# Side-chain replacements in a minibinder against an HxlR-type helix-turn-helix protein

The binder covers a surface built from helices, strands and loops of a bacterial HTH hxlR-type domain-containing protein. The helical part is largely polar and rich in basic side chains, while the strands and the loop between them offer valine, methionine and proline for nonpolar contact.

Target sequence: MVSCPTKCPCMEYCPLGSALKIIGGKWKLPILCALHQDGTTRYNTLKRKIAGITNTMLVSSLKELEEDGLIVRRQYMEMPVRVEYTLTDVCDDLMPILKQLAQWGVKVHTKES

Starting binder, 91 residues: DEAEDYLEDIIAILYPYLNEKELNYVFKLLKRFLKAVRGRKKSGLSKKEIIRLKKKILYFVGKFAAKKNPKEAPKVVKEIAKLLIEMIKAN

The predicted pose of the binder on its target:
């Protein structure tokens, strides 16, 4: 349970900090965006779509996203044998927030150029 | 290419059953396996190497998967064996 979600700073943890642990790092946002754009996506398609990502980075990012409930993993047993990933409903509230954050980021860059 | 797609499919199947060290080790064997498959037309000795690596990969996949999920390990080995055969056929 979050003991102080309305307090800043929070004595035990920061709610914004907790959110950034869930979606932070170099690879999680690109993965979420790819899945939002394309829907259910095969592992090797994600690997190809995200420039510079290695299998190690993709595996660790997918594990964390799944553990945090943001994606589901499905394995298909018939040929071709494959693994696919889909956003969960938890992401329904998240993606609009990310769009607003991206818009703010564009405004900051455009103002400086 | 097509063969790299099979390697990535194998990784995607295996990672829930193997820790990072185990996965890295199996991936190393898989890369050697693919190299041997791609070179088999150059040398008949490559066929022996393919068989040896296939056996070694399946042994360690089974060993590592059984540590984490004994009930699922035979199924995982079977799936990986199918993909190794497809890699041979594709090359």
């Amino acid at each position: 349970m979050v003991s102080c979600p309305t307090k800043c700073p929070c004595m035990e943890y920061c709610p914004l900090g907790s959110a950034l642990k869930i979606i932070g790092g170099k690879w999680k946002l690109p993965i979420l965006c790819a899945l939002h754009q394309d829907g259910t996506t095969r592992y090797n398609t994600l690997k190809r779509k995200i420039a510079g990502i290695t299998n190690t980075m993709l595996v660790s990012s997918l594990k964390e996203l799944e553990e945090d409930g943001l994606i589901v993993r499905r394995q298909y047993m018939e040929m071709p044998v494959r693994v696919e990933y889909t956003l969960t409903d938890v992401c329904d509230d998240l993606m609009p927030i990310l769009k607003q954050l991206a818009q703010w980021g564009v405004k900051v860059h455009t103002k400086e150029s | 290419d097509e063969a790299e797609d099979y390697l990535e499919d194998i990784i995607a199947i295996l990672y829930p059953y193997l820790n990072e060290k185990e996965l890295n080790y199996v991936f190393k064997l898989l890369k050697r396996f693919l190299k041997a498959v791609r070179g088999r037309k150059k040398s008949g000795l490559s066929k022996k190497e393919i068989i040896r690596l296939k056996k070694k990969i399946l042994y360690f996949v089974g060993k590592f998967a059984a540590k984490k999920n004994p009930k699922e390990a035979p199924k995982v080995v079977k799936e990986i064996a199918k993909l190794l055969i497809e890699m041979i056929k594709a090359n």

Binder helix 1 supplies most of the starting interface, reaching target R42, Y43 and N44 as well as target V59, K63 and Y85. Helix 2 meets target V59, and helix 4 lies along the target stretch from Q75 to V81. All structures and outcomes here are computed predictions, and none has been confirmed by experiment. Target residues are labelled as such, and all others belong to the binder. Each variant is compared with the working design, the best one up to that point.

## 1. E2K+E8Q+L18I

In helix 1, E8 rests against target Y43, N44 and K47, while E2 has no lasting contact. Loop residue L18 grazes target K63. The variant scores above the start and becomes the working design.

Q8 keeps the same partners, and K2 and I18 remain peripheral. Elsewhere, Y6 gains contact with target P80, I11 with target Y43 and E20 with target T56. Closer overall seating may account for the gain, though no single replacement can be credited.

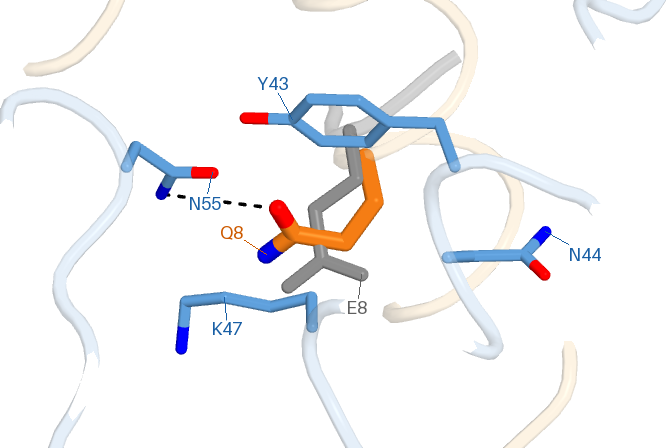
E8Q beside target Y43, N44, K47 and N55, with the old side chain in gray, the new one in orange and target residues in blue. Only one of the repeated predictions is pictured each time, with dashes for its possible hydrogen bonds; only those that persist from model to model count as bonds in the text.

## 2. A12Q+F27H+E79Y

A12 sits against target Y43 and V83, with a backbone hydrogen bond to target R73. F27 in helix 2 brushes target N55, and E79 in helix 4 contacts target M77 and V81. This combination ranks far worse.

Q12 adds hydrogen bonds to target R73 and Y85, H27 meets target N55 and T56, and Y79 lies on target M77 and M79. However, D9 loses its salt bridge to target R42 and its hydrogen bond to target N44. Extra bulk at position 12 may displace helix 1, although the other replacements could contribute.

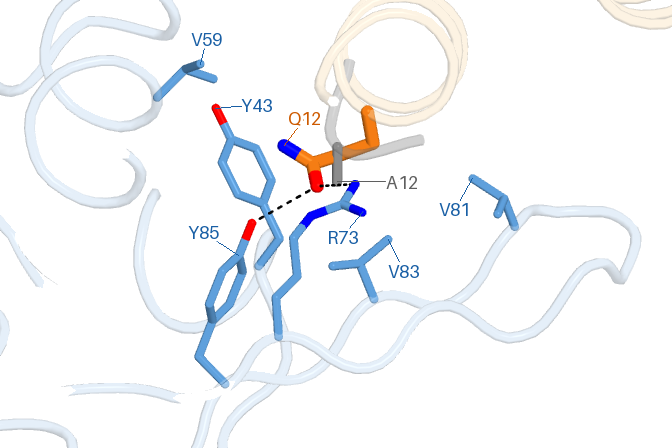
A12Q among target Y43, R73, V83 and Y85.

## 3. L83I

L83 in helix 4 leans on target P80. Isoleucine here is predicted to weaken binding.

I83 holds no steady contact, and D5 stops packing against target N44. Isoleucine branches closer to the backbone than leucine, which probably suits it less well to reaching the proline.

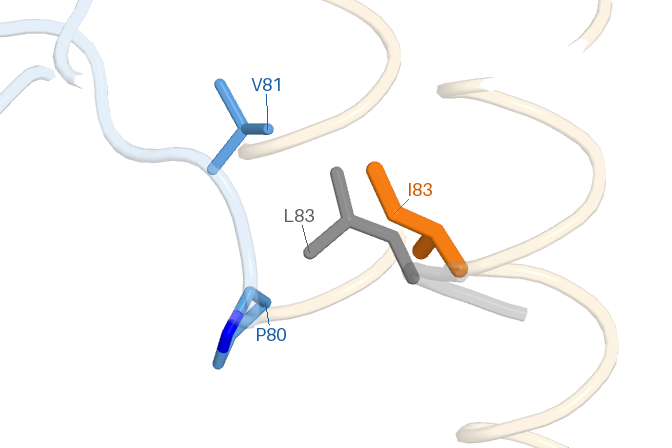
L83I next to target P80 and V81.

## 4. I13M+E20S+L23M

I13 in helix 1 touches target V81, while E20 and L23 in helix 2 touch target T56 and V59, respectively. The variant scores below the working design.

M13 reaches target Q75 as well as V81, but S20 and M23 both disengage. The losses along helix 2 plausibly outweigh the added contact.

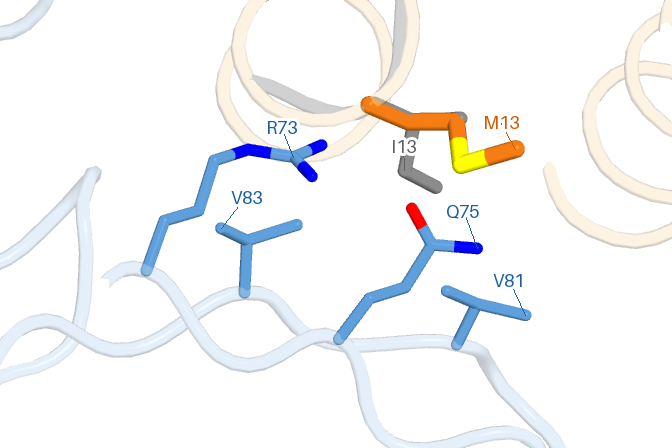
I13M with target R73, Q75, V81 and V83.

## 5. L83F

An aromatic ring replaces the leucine that contacts target P80. The result ranks worse.

F83 touches both target P80 and V81, so the contacts alone do not explain the decline. The rigid ring may fit this loop awkwardly.

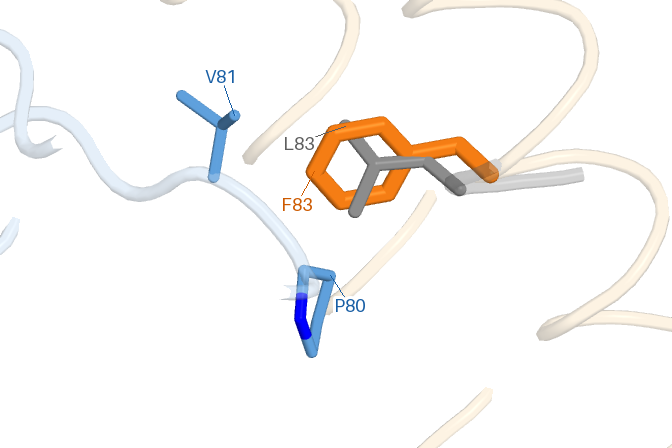
L83F beside target P80 and V81.

## 6. I13A+I18H+E20D

I13 contacts target V81, I18 skims target K63, and E20 rests on target T56. Together the replacements score far below the working design.

A13 and H18 make only glancing contact. D20 forms a salt bridge with target K63 and L83 gains target V81, but N24 loses its hydrogen bond to target T56. A shift of helix 2 away from that threonine may contribute, though the three effects cannot be separated.

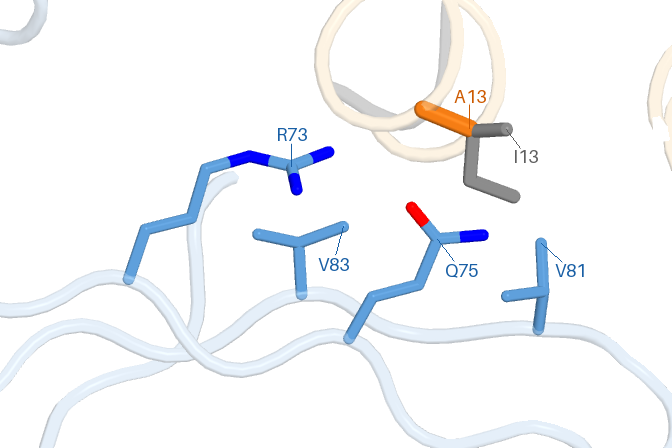
I13A facing target R73, Q75, V81 and V83.

## 7. I18L+E20I+L83I

I18 lies at the fringe of target K63, E20 meets target T56, and L83 meets target P80. This set is predicted to weaken binding greatly.

L18 stays marginal, I20 hardly reaches target T56, and I83 loses the proline. Y6 also leaves target P80, and D9 gives up its hydrogen bond to target N44. L83I is unfavorable alone, and the other replacements appear to add to its cost.

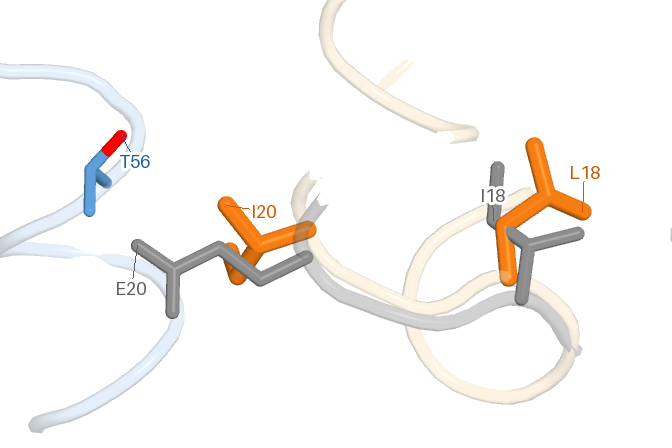
E20I and I18L, shown with target T56.

## 8. Q8F+A12V+Y15L

All three positions line helix 1. Q8 contacts target Y43, N44 and K47, and A12 contacts target Y43 and V83. Y15 lies across target V59 and K63 and hydrogen-bonds to target Y85. The variant ranks far worse.

The binder adopts a different pose, with F8 on target Q75, Y76, M77 and V83, V12 on target V59, and L15 on target Y43 and V59. The original pattern of polar, small and aromatic side chains probably helps fix where the helix sits.

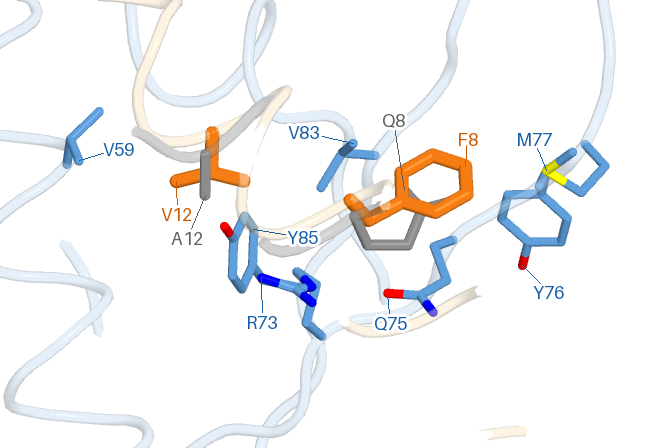
Q8F and A12V with target V59, Q75, Y76, M77 and V83, the old binder overlaid on the new pose.

## 9. D5T+Y15M+E79S

D5 in helix 1 contacts target N44 and forms a salt bridge with target R48. Y15 hydrogen-bonds to target Y85, and E79 touches target M77 and V81. The combination scores below the working design.

T5 still touches target N44 but lacks the salt bridge, and S79 makes little contact. M15 spreads over target V59, L62, K63 and Y85 without the tyrosine's hydrogen bond. Added nonpolar contact seems not to repay the lost polar interactions.

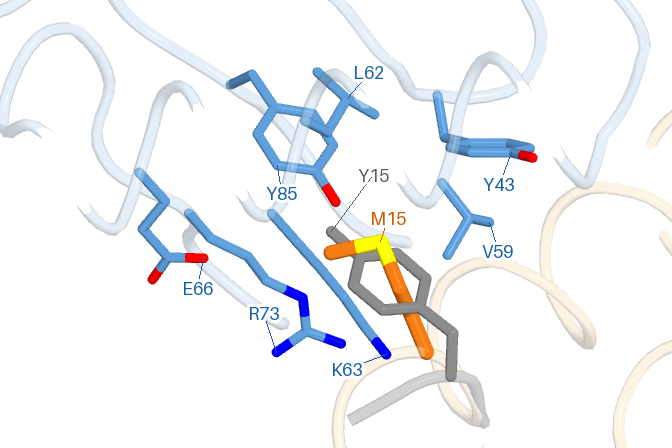
Y15M among target V59, L62, K63 and Y85.

## 10. Y15D+E20G+E79G

Y15 engages target V59, K63 and Y85, E20 touches target T56, and E79 touches target M77 and V81. These replacements are predicted to weaken binding.

D15 keeps target V59 and pairs with the charge of target K63, but loses the bond to target Y85. The glycines make almost no contact, and Y6, I11 and L23 lose packing, although new contacts appear at target Q75 and M77. Reduced side-chain coverage and glycine's poor fit to helices may both matter.

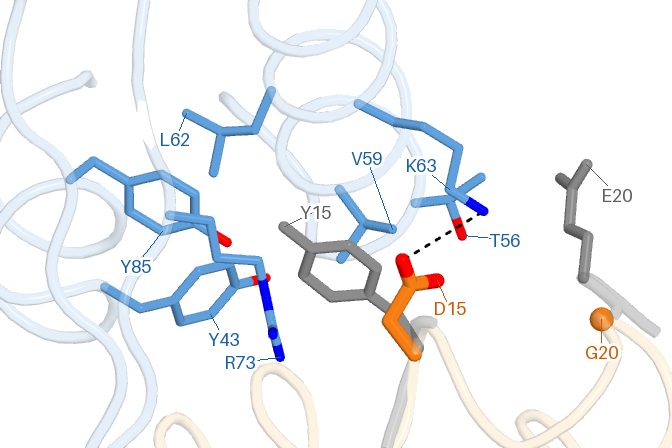
Y15D and E20G near target T56, V59, K63 and Y85.

## 11. A12V+Y15W+N24S

A12 nestles against target Y43 and V83, Y15 hydrogen-bonds to target Y85, and N24 in helix 2 hydrogen-bonds to target T56. The variant scores far below the working design.

The binder cannot be placed reliably, so its new contacts are unknown. Crowding from two enlarged side chains on helix 1 is one possible cause.

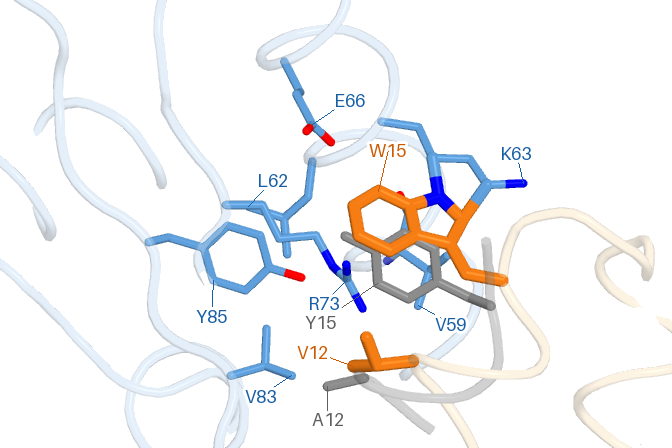
Y15W and A12V with target V59, K63, R73, V83 and Y85.

## 12. K82D

K82 in helix 4 has no persistent contact with the target. Reversing its charge ranks better, and K82D joins the working design.

D82 lies against target M79. The gain belongs to this replacement and may reflect the new contact, a better charge match to a basic surface, or both.

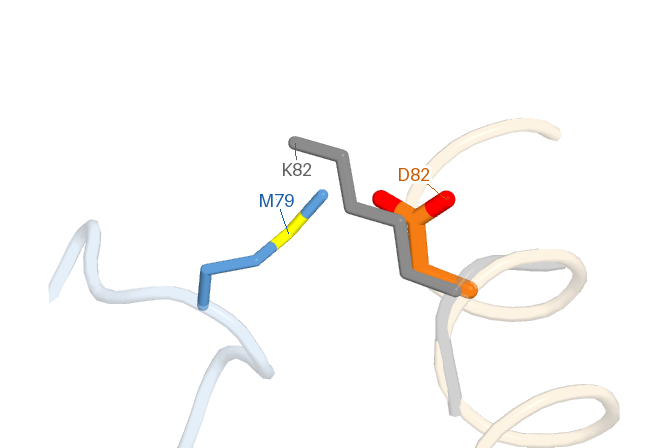
K82D beside target M79.

## 13. L83F

With D82 now beside it, L83 still contacts target P80. Phenylalanine in this setting scores below the working design.

F83 again reaches target P80 and V81, but L23 leaves target V59, and hydrogen bonds from D5 to target N44 and from N24 to target T56 disappear. The ring may be accommodated at the expense of the fit elsewhere.

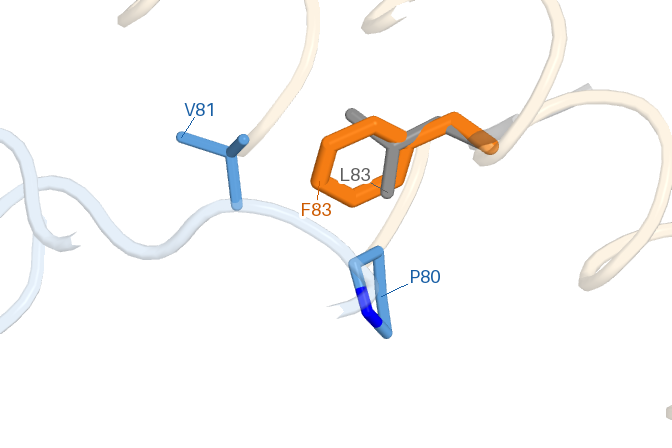
L83F with target P80 and V81.

## 14. E79D

In the current working design, E79 hydrogen-bonds to target Q75 and touches target V81. The shorter acid ranks about the same, and E79 is retained.

D79 preserves both interactions, which suggests that either side-chain length is adequate.

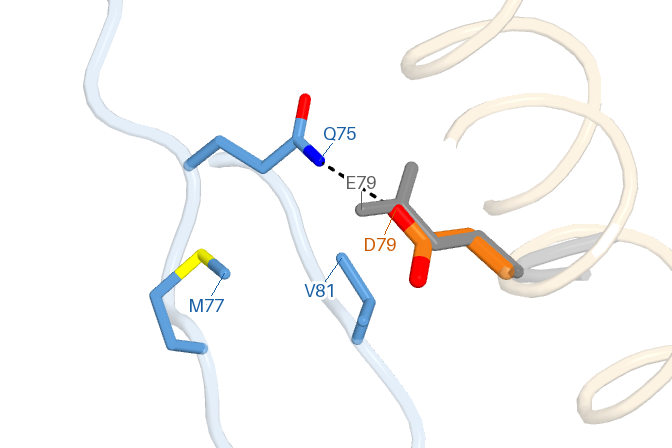
E79D near target Q75, M77 and V81.

## 15. I13V+F27D+K28R

I13 rests on target V81. In helix 2, F27 grazes target N55 and K28 has no steady partner. The variant is predicted to strengthen binding, and all three replacements are carried forward.

D27 hydrogen-bonds to target N55, while V13 only skims the target and R28 stays unengaged. Matching an asparagine with a polar partner is a plausible source of the gain, but F27D is not tested alone.

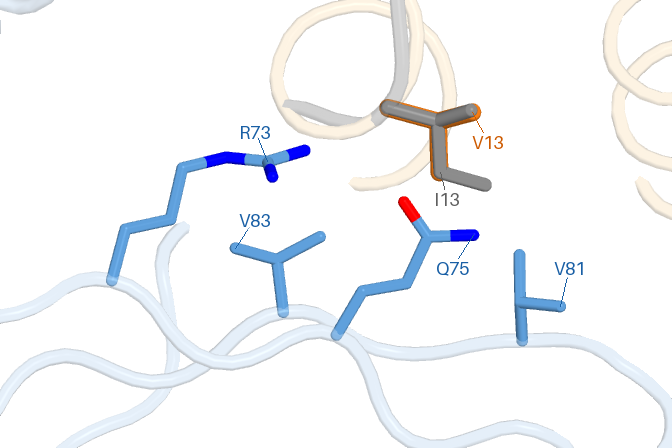
I13V facing target R73, Q75, V81 and V83.

## 16. K75R+D82E+L83Q

Along helix 4, K75 brushes target Q75 and M77, D82 contacts target M79, and L83 contacts target P80. The variant scores about level with the working design and is not adopted.

R75 and E82 keep their predecessors' partners. Q83 retains target P80 and adds packing and a hydrogen bond to the backbone at target V81, while E79 and E86 each lose packing on that loop. These gains and losses may cancel.

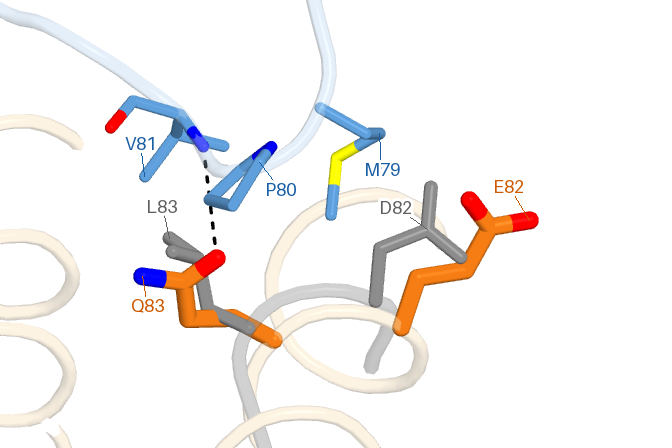
L83Q and D82E along target M79, P80 and V81.

## 17. Q8M+Y15A+E79Y

Besides their packing contacts, Q8, Y15 and E79 hydrogen-bond to target N55, Y85 and Q75, respectively. Replacing all three ranks worse.

M8 keeps target Y43, N44 and K47, A15 keeps target V59, and Y79 moves onto target M77 and M79. Those hydrogen bonds all vanish, which probably contributes to the decline along with the missing ring at position 15.

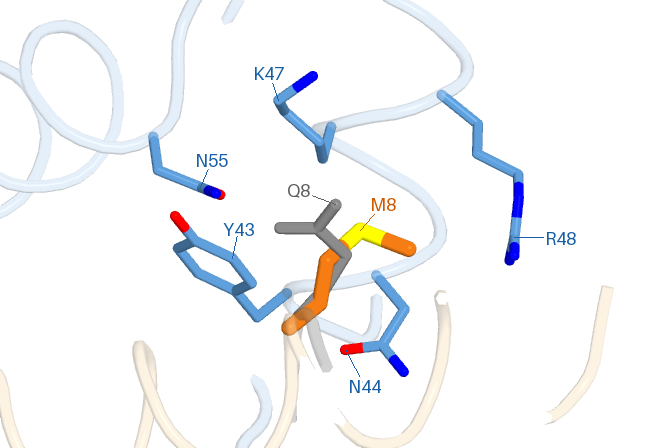
Q8M beside target Y43, N44, K47 and N55.

## The resulting design and what the target favors

The best design is variant 15, which carries E2K+E8Q+I13V+L18I+F27D+K28R+K82D. It ranks far better than the start, and its interface is predicted with confidence.

Final binder: DKAEDYLQDIIAVLYPYINEKELNYVDRLLKRFLKAVRGRKKSGLSKKEIIRLKKKILYFVGKFAAKKNPKEAPKVVKEIADLLIEMIKAN

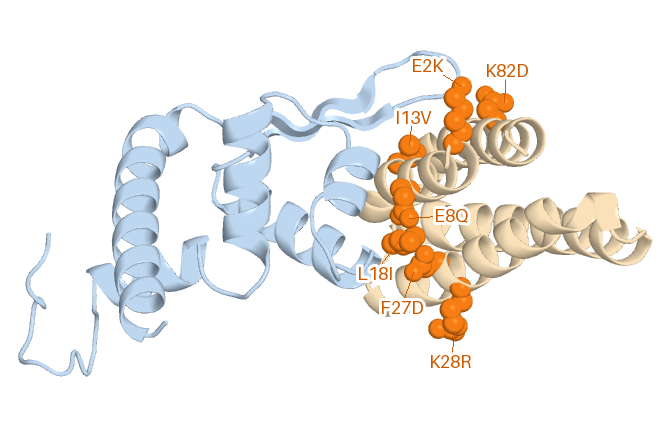
The whole final complex, with the target in pale blue, the binder in pale orange and side chains that differ from the start as orange spheres.

The predictions favor an interface carried by helix 1. Acidic D5 and D9 pair with target R48 and R42, and Q8 combines packing with a hydrogen bond to target N55. A small residue at position 12 fits against target Y43 and V83, and tyrosine at 15 covers target V59 and K63 while bonding to target Y85. Every variant that alters position 12 or 15 ranks worse, although each also carries other replacements.

On helix 2, the favored arrangement keeps E20 and N24 at target T56 and leucine at 23 against target V59, with aspartate at 27 facing target N55. On helix 4, either acid serves at 79, aspartate scores above lysine at 82, and leucine at 83 suits target P80, with glutamine tolerated in one combination.

The predictions argue against isoleucine or phenylalanine at 83 and, less directly, against enlarging A12, replacing Y15 or pulling helix 2 away from target T56. Extra contact at one position is a poor guide when it comes at the cost of established salt bridges and hydrogen bonds elsewhere.